# Antibody Fv mutations against a Clostridiaceae Se/S carrier-like protein

The target was a putative Se/S carrier protein-like domain-containing protein from Clostridiaceae.

Target sequence: MEEKYLAVFASYTHTSMLNRKLRDMKVESEIISTPSKISVGCSRSVKFNASDYNTVIQIINQNNLSCRGIFGKVTYKGYITYVFV

Starting Fv, numbered sequentially along each chain: VH: EVQLQESGPSLVKPSQTLSLTCSVTGDSIRSNYWSWIRKFPGNKLEYMGYIFLSGYTYYHPSLKSRISITRDTSKNQHYLQLSSVTTEDTATYYCANGPLEYWGEGTLVTVSA VL: DIVLTQSPATLSVTPGDSVSLSCRASQSVISILHWYQQKSHESPRLLIKYASILESGIPSRFSGSGSGTDFTLSINSVETEDFGMYFCQQSLGSPFTFGGGTKLEIK

All structures and outcomes here came from computed predictions, not from measurements of binding.

## Round 1: VH N32G and L53I

The N32G/L53I variant was predicted to bind better than the starting design. In CDR-H1, Asn32 had hydrogen-bonded to target Tyr53 and rested against Tyr53 and Ile57. Gly32 gave up that packing but bonded to Tyr53 through its backbone. In CDR-H2, Ile53 kept leucine's contact with target Ile57 and also reached Asn61.

Elsewhere, VH Phe52 gained target Ile57, and VL Ser67 formed a hydrogen bond to target Tyr76. The pair may have fitted the target helix more closely, though neither mutation was tested alone. This variant became the template.

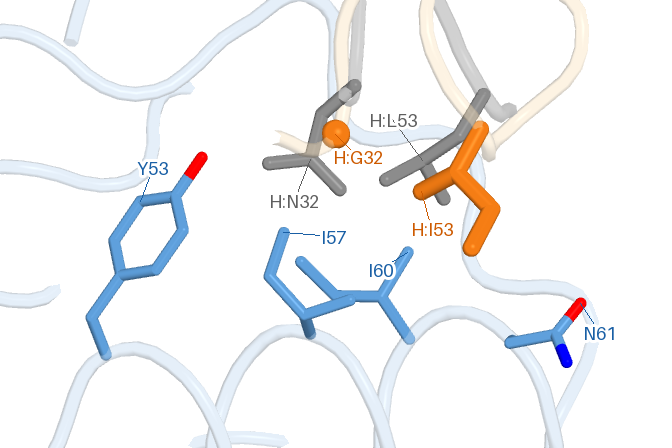
VH N32G and L53I near target Tyr53, Ile57, Ile60 and Asn61, with old side chains gray, new ones orange and target residues blue. Only one of the repeated predictions is pictured each time, with dashes for its possible hydrogen bonds; the discussion ignores those that don't recur across predictions.

## Round 2: VH Y33F and F52Y

Y33F with F52Y compromised predicted affinity. VH Tyr33 had contacted target Gly69, Phe84 and Val85 and hydrogen-bonded to the Ile70 backbone, a bond that phenylalanine's ring cannot make. VH Phe52 had occupied a largely nonpolar patch of target Ile57, Cys67, Gly69 and Ile70, where an added hydroxyl might lack room or a partner. The variant could not be placed reliably, and the template was kept.

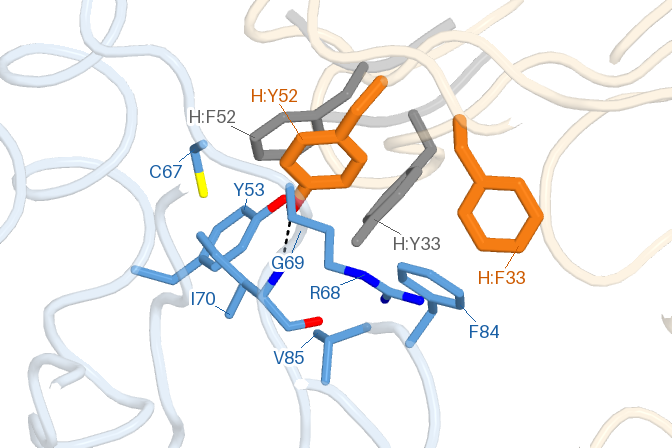
VH Y33F and F52Y with target Cys67, Gly69, Ile70, Phe84 and Val85.

## Round 3: VH R30T and G32Q

The R30T/G32Q variant's modelled affinity was far lower than the template's. In CDR-H1, Arg30 had only grazed target Tyr53 and Asn54, while Gly32 had made its backbone bond to Tyr53. Glutamine may have crowded that close approach, but without a dependable model of the complex this remained an inference. Both mutations were dropped.

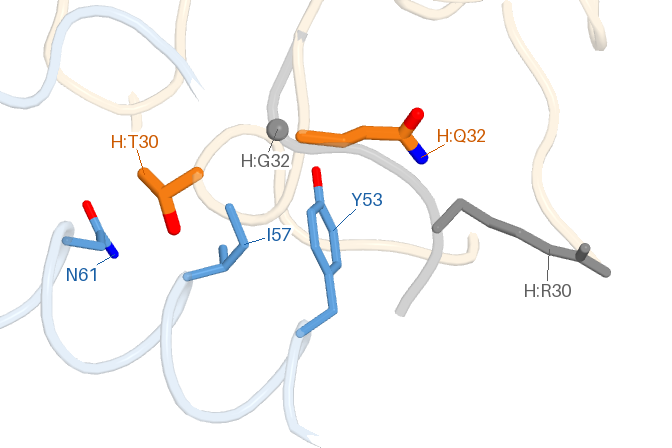
VH R30T and G32Q laid onto the template's pose, near target Tyr53, Ile57 and Asn61.

## Round 4: VH F52W and VL I32G

For VH F52W with VL I32G, the predicted outcome was a large loss of affinity. Tryptophan put a bigger ring where Phe52 had met target Ile57, Cys67, Gly69 and Ile70. Glycine removed the CDR-L1 side chain that had covered target Val74 and Val83. Overfilling one site or emptying the other could have been responsible, but no binding mode emerged clearly. The template stood.

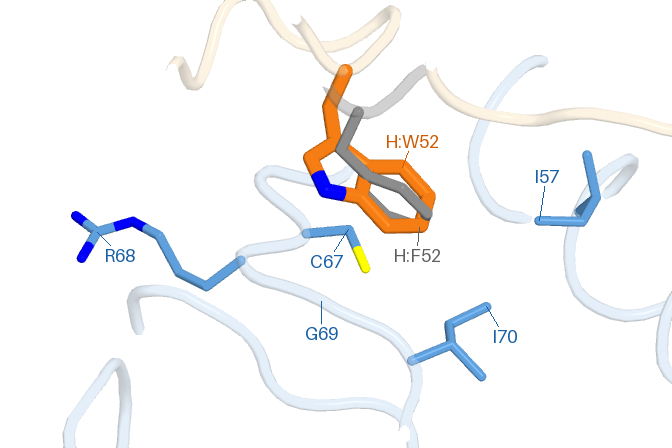
VH F52W beside target Ile57, Cys67, Arg68, Gly69 and Ile70.

## Round 5: VH Y33R and F52V

The Y33R/F52V variant was expected to bind far worse and was discarded. Arginine brought a flexible, charged chain to Tyr33's site by target Phe84 and Val85. Valine was probably too short to span target Ile57 and Ile70 as Phe52 had. With both rings gone, the Fv's position on the target was uncertain.

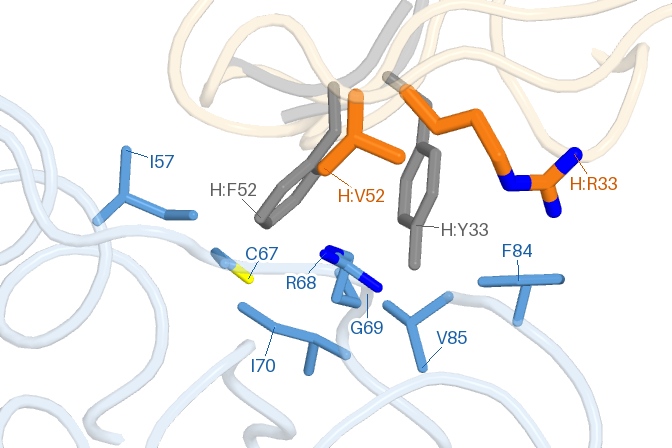
VH Y33R and F52V with target Ile57, Cys67, Ile70, Phe84 and Val85.

## Round 6: VH S54N and VL E55Q

Together, VH S54N and VL E55Q sharply reduced predicted affinity. Ser54 in CDR-H2 had sat against target Cys67 and hydrogen-bonded to its backbone. Asparagine can also form such bonds but needs more room. Glu55 in CDR-L2 had no consistent target contact, which made Ser54 the likelier source of the loss, although the variant gave no trustworthy structure to check. Neither mutation was kept.

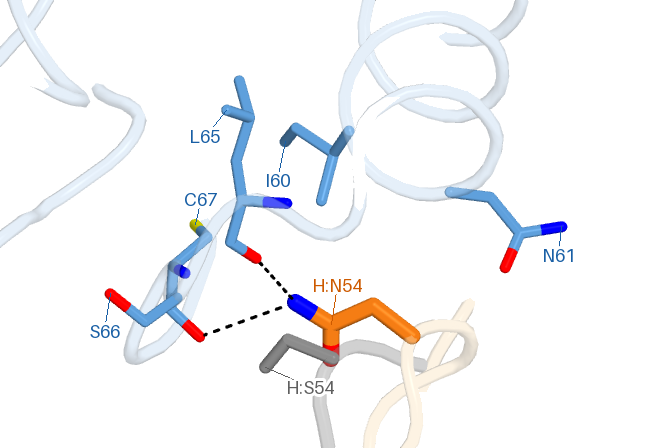
VH S54N near target Leu65, Ser66 and Cys67.

## Round 7: VH Y50G and VL L92I

Compared with the template, the VH Y50G/VL L92I variant had far lower computed affinity. Glycine stripped away a CDR-H2 ring that had leaned on target Phe84, presumably leaving a gap. In CDR-L3, isoleucine changed the branching of a side chain touching target Thr81. The docking was unreliable, so the two effects could not be told apart. The template was unchanged.

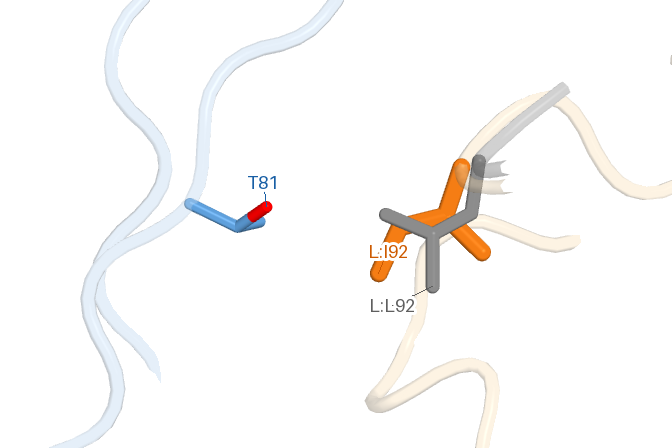
VL L92I next to target Thr81.

## Round 8: VH Y33D and S54A

The prediction for Y33D with S54A was a steep drop in affinity. Aspartate offered a short, charged group in place of Tyr33's ring by target Phe84, and could not donate a hydrogen bond to the Ile70 backbone. Alanine lacked the hydroxyl with which Ser54 had probably bonded to the target Cys67 backbone. No convincing complex was obtained, and the pair was set aside.

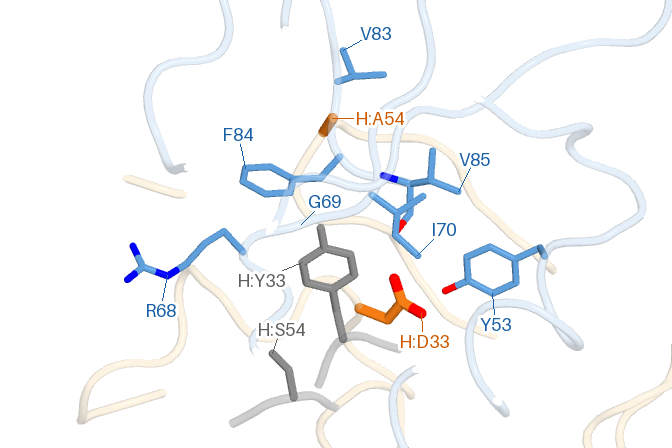
VH Y33D and S54A with target Arg68, Gly69, Ile70, Phe84 and Val85.

## Round 9: VH G32Y and VL I30V

The VH G32Y/VL I30V variant bound worse in the prediction. VH Tyr32 lay against target Tyr53 and Ile57 and hydrogen-bonded to Asn54, but glycine's backbone bond to Tyr53 was gone. In CDR-L1, the shorter Val30 kept target Tyr76 and lost Thr81.

VH Ile29 also lost its contact with target Asn54, and VL Ser67 its bond to Tyr76. The new ring's contacts apparently did not make up for these losses, and the template was retained.

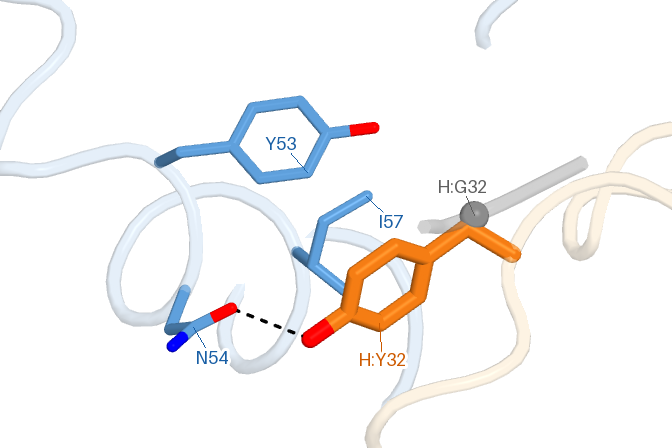
VH G32Y against target Tyr53, Asn54 and Ile57.

## Round 10: VH Y58G and VL S31A

VH Y58G with VL S31A boosted predicted affinity. Position 58 in CDR-H2 had no lasting target contact as either tyrosine or glycine. In CDR-L1, Ser31 had only brushed target Tyr76, whereas Ala31 settled against it, plausibly because a methyl group suits an aromatic surface.

The VH Ile29 contact with target Asn54 and the VL Ser67 bond to Tyr76 disappeared here too, so their loss alone probably did not explain round 9. An indirect effect of Y58G could not be excluded. Both mutations entered the template.

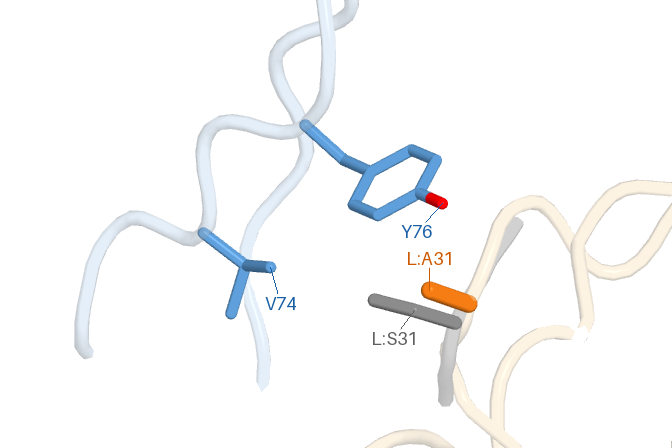
VL S31A beside target Val74 and Tyr76.

## Round 11: VH Y33L and VL I32Y

Modelled affinity was far lower for VH Y33L with VL I32Y than for the new template, and the Fv bound in a different orientation. VH Tyr33 had contacted target Phe84 and Val85, but Leu33 lay by Ile60 and Asn61. VL Ile32 had covered target Val74, Thr81 and Val83, but Tyr32 lay by Asn63. The shift suggested that the new shapes fitted the target's strands poorly. The variant was not carried forward.

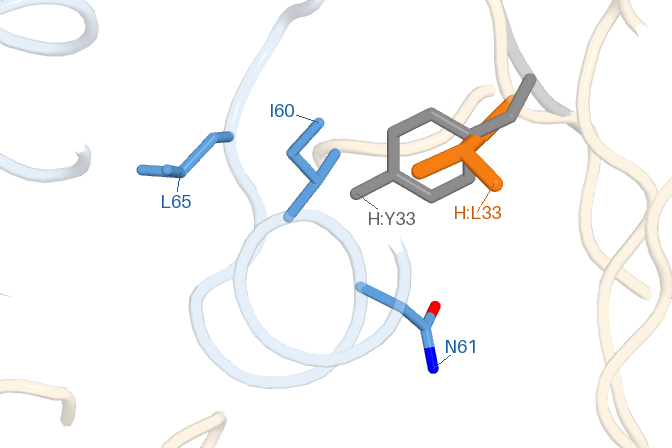
VH Y33L near target Ile60, Asn61 and Leu65, with the old binder laid onto the new pose.

## Round 12: VH R30K and G32D

For R30K with G32D, the computed outcome was a large loss of affinity. VH Lys30 made no stable contact, whereas arginine had skimmed target Tyr53 and Asn54. VH Asp32 replaced glycine's backbone bond with its own hydrogen bond to target Tyr53 and touched Tyr53 and Ile57, much like the original asparagine. These contacts did not explain so large a loss, though partly burying a charge beside Ile57 may have been costly. The template stayed.

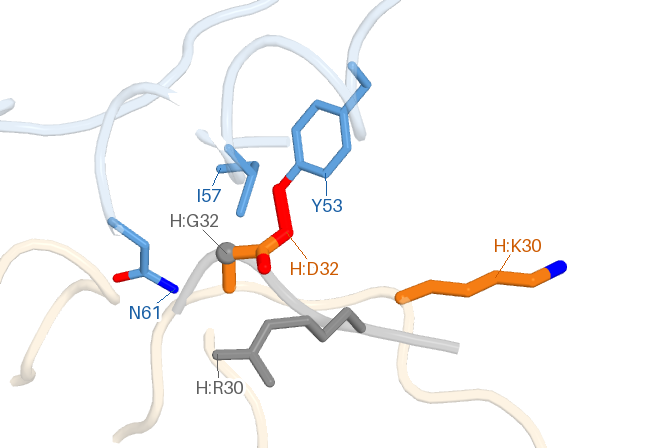
VH R30K and G32D near target Tyr53, Ile57 and Asn61.

## Round 13: VH R30N and F52L

The R30N/F52L variant was predicted to bind far worse. Asparagine shortened a CDR-H1 side chain only marginally in contact with target Tyr53 and Asn54. Leucine kept position 52 hydrophobic but lacked the flat ring that had lain over target Gly69 and its neighbours. Shape may therefore have mattered as well as hydrophobicity, although the variant's placement was unresolved. It was dropped.

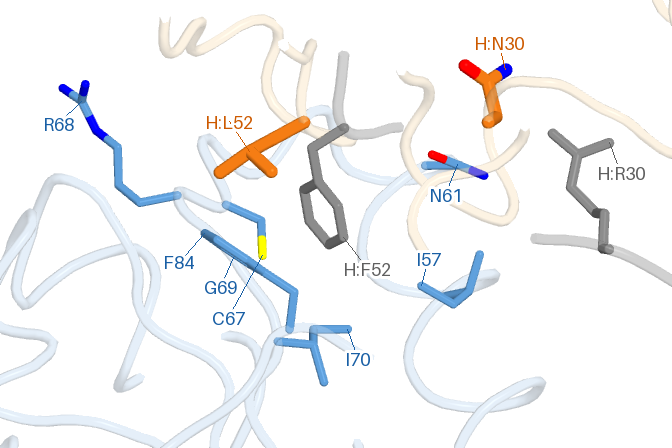
VH R30N and F52L with target Ile57, Cys67, Gly69 and Ile70.

## Round 14: VH S31N and VL I32L

VH S31N with VL I32L severely compromised expected affinity. VH Ser31 had made only glancing contact with target Tyr53, while VL Ile32 had nestled among target Val74, Thr81 and Val83. Leucine branches farther from the backbone and may have fitted less well, or asparagine may have crowded the helix. No reliable model settled the question, and the template was kept.

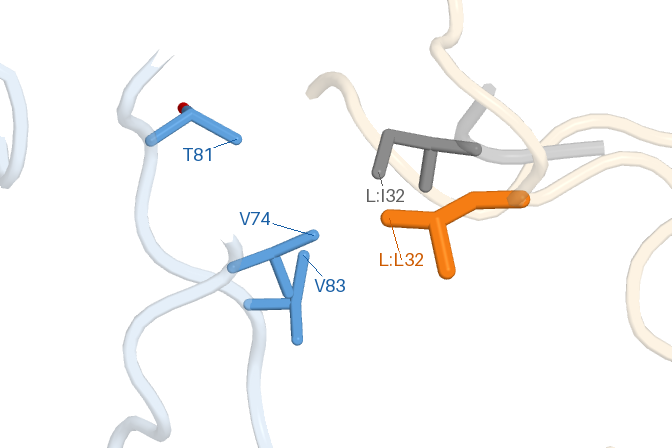
VL I32L with target Val74, Thr81 and Val83.

## Round 15: VH S54L and Y56R

Against the template, the S54L/Y56R variant showed far lower predicted affinity. Leucine's side chain could not replace Ser54's hydrogen bond to the target Cys67 backbone. Tyr56, also in CDR-H2, had rested on target Arg68, and arginine there would have brought like charges together. Both explanations were tentative because the complex was poorly defined. Neither mutation was retained.

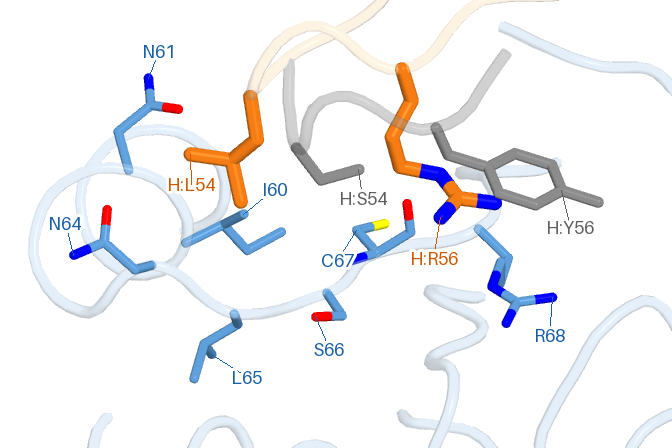
VH S54L and Y56R near target Leu65, Ser66, Cys67 and Arg68.

## Round 16: VH I29K and G98I

For I29K with G98I, the predicted outcome was a large gain of affinity. Neither position had held a steady target contact in the template. Lys29 in CDR-H1 now reached target Asn54, a polar helix residue suited to a long chain with a charged tip. Ile98 in CDR-H3 added a hydrophobic side chain against target Phe84, and VH framework Thr73 gained contact with target Asn61.

Fuller coverage of both helix and strand probably helped, but the credit could not be divided. This variant became the template.

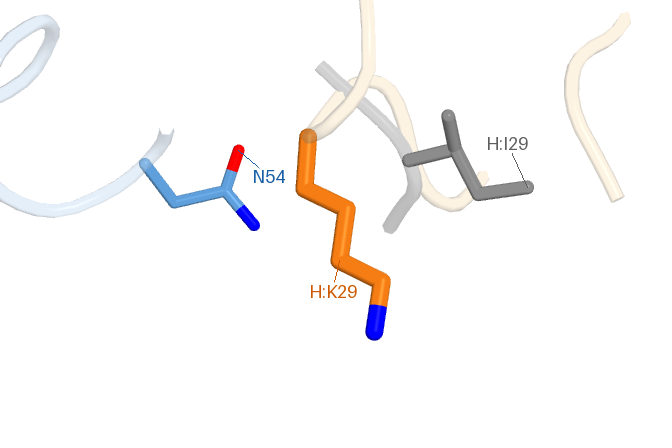
VH I29K beside target Asn54.

## Round 17: VH R30S and F52N

The R30S/F52N variant was modelled as binding worse. VH Ser30 touched target Ile57, whereas arginine had grazed Tyr53 and Asn54. VH Asn52 traded phenylalanine's contacts with target Ile57, Ile60, Cys67, Gly69 and Ile70 for hydrogen bonds to the Cys67 and Arg68 backbone.

Nearby, VH Ile53 gained target Ile60 and Cys67, and VH Ser54 bonded to the Leu65 backbone. However, VH Thr73 lost target Asn61, and VL Phe96 lost Phe84. The polar bonds seemed to compensate only partly for the lost packing, and the template stood.

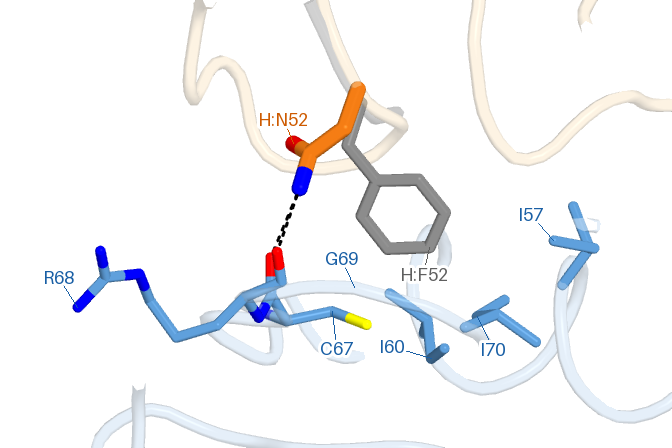
VH F52N with target Ile57, Ile60, Cys67, Arg68, Gly69 and Ile70.

## Final design

The best design came from round 16 and carried VH I29K, N32G, L53I, Y58G and G98I, plus VL S31A. It was predicted to bind far better than the starting Fv, with a confidently modelled interface.

Final Fv: VH: EVQLQESGPSLVKPSQTLSLTCSVTGDSKRSGYWSWIRKFPGNKLEYMGYIFISGYTGYHPSLKSRISITRDTSKNQHYLQLSSVTTEDTATYYCANIPLEYWGEGTLVTVSA VL: DIVLTQSPATLSVTPGDSVSLSCRASQSVIAILHWYQQKSHESPRLLIKYASILESGIPSRFSGSGSGTDFTLSINSVETEDFGMYFCQQSLGSPFTFGGGTKLEIK

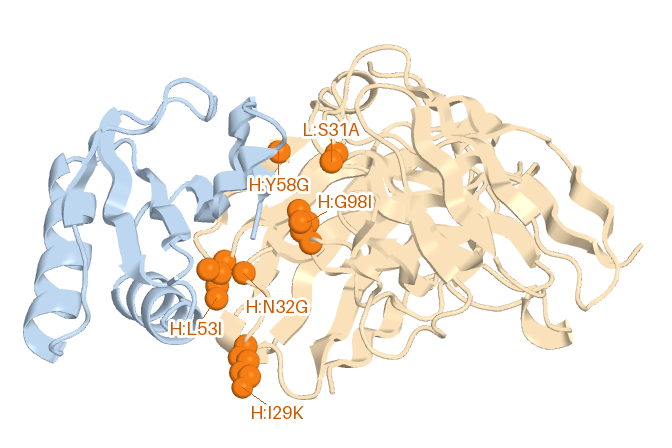
The final complex, with the target pale blue, the Fv pale orange and side chains that differ from the start as orange spheres.

## What the target wants from a binder

Because mutations came in pairs, single-position preferences remained inferences. Along the target helix, the predictions favored glycine at VH 32, with its backbone bonded to Tyr53, and VH Lys29 reaching Asn54. VH Ile53 covered target Ile57 and Asn61, and VH Thr73 hydrogen-bonded to Asn61.

At the centre, they favored VH Phe52 across target Ile57, Ile60, Cys67, Gly69 and Ile70. The target backbone was met by VH Tyr33 at Ile70 and the small, polar VH Ser54 at Cys67, while VH Tyr56 lay against target Val40 and Arg68.

On the remaining strands, they favored aromatic and aliphatic side chains. VH Tyr33, Tyr50 and Ile98 and VL Phe96 surrounded target Phe84. VL Ile30, Ala31, Ile32, Tyr50 and Leu92 together covered target Val74, Tyr76, Tyr79, Thr81 and Val83.

The predictions argued against bulk or charge at VH 32, and against replacing VH Tyr33, Phe52, Ser54 or VL Ile32, even conservatively. Every variant that altered VH Arg30 also fared worse, but each changed position 32 or 52 as well. The largest predicted gain came from adding contacts at previously unengaged positions while leaving the central residues intact.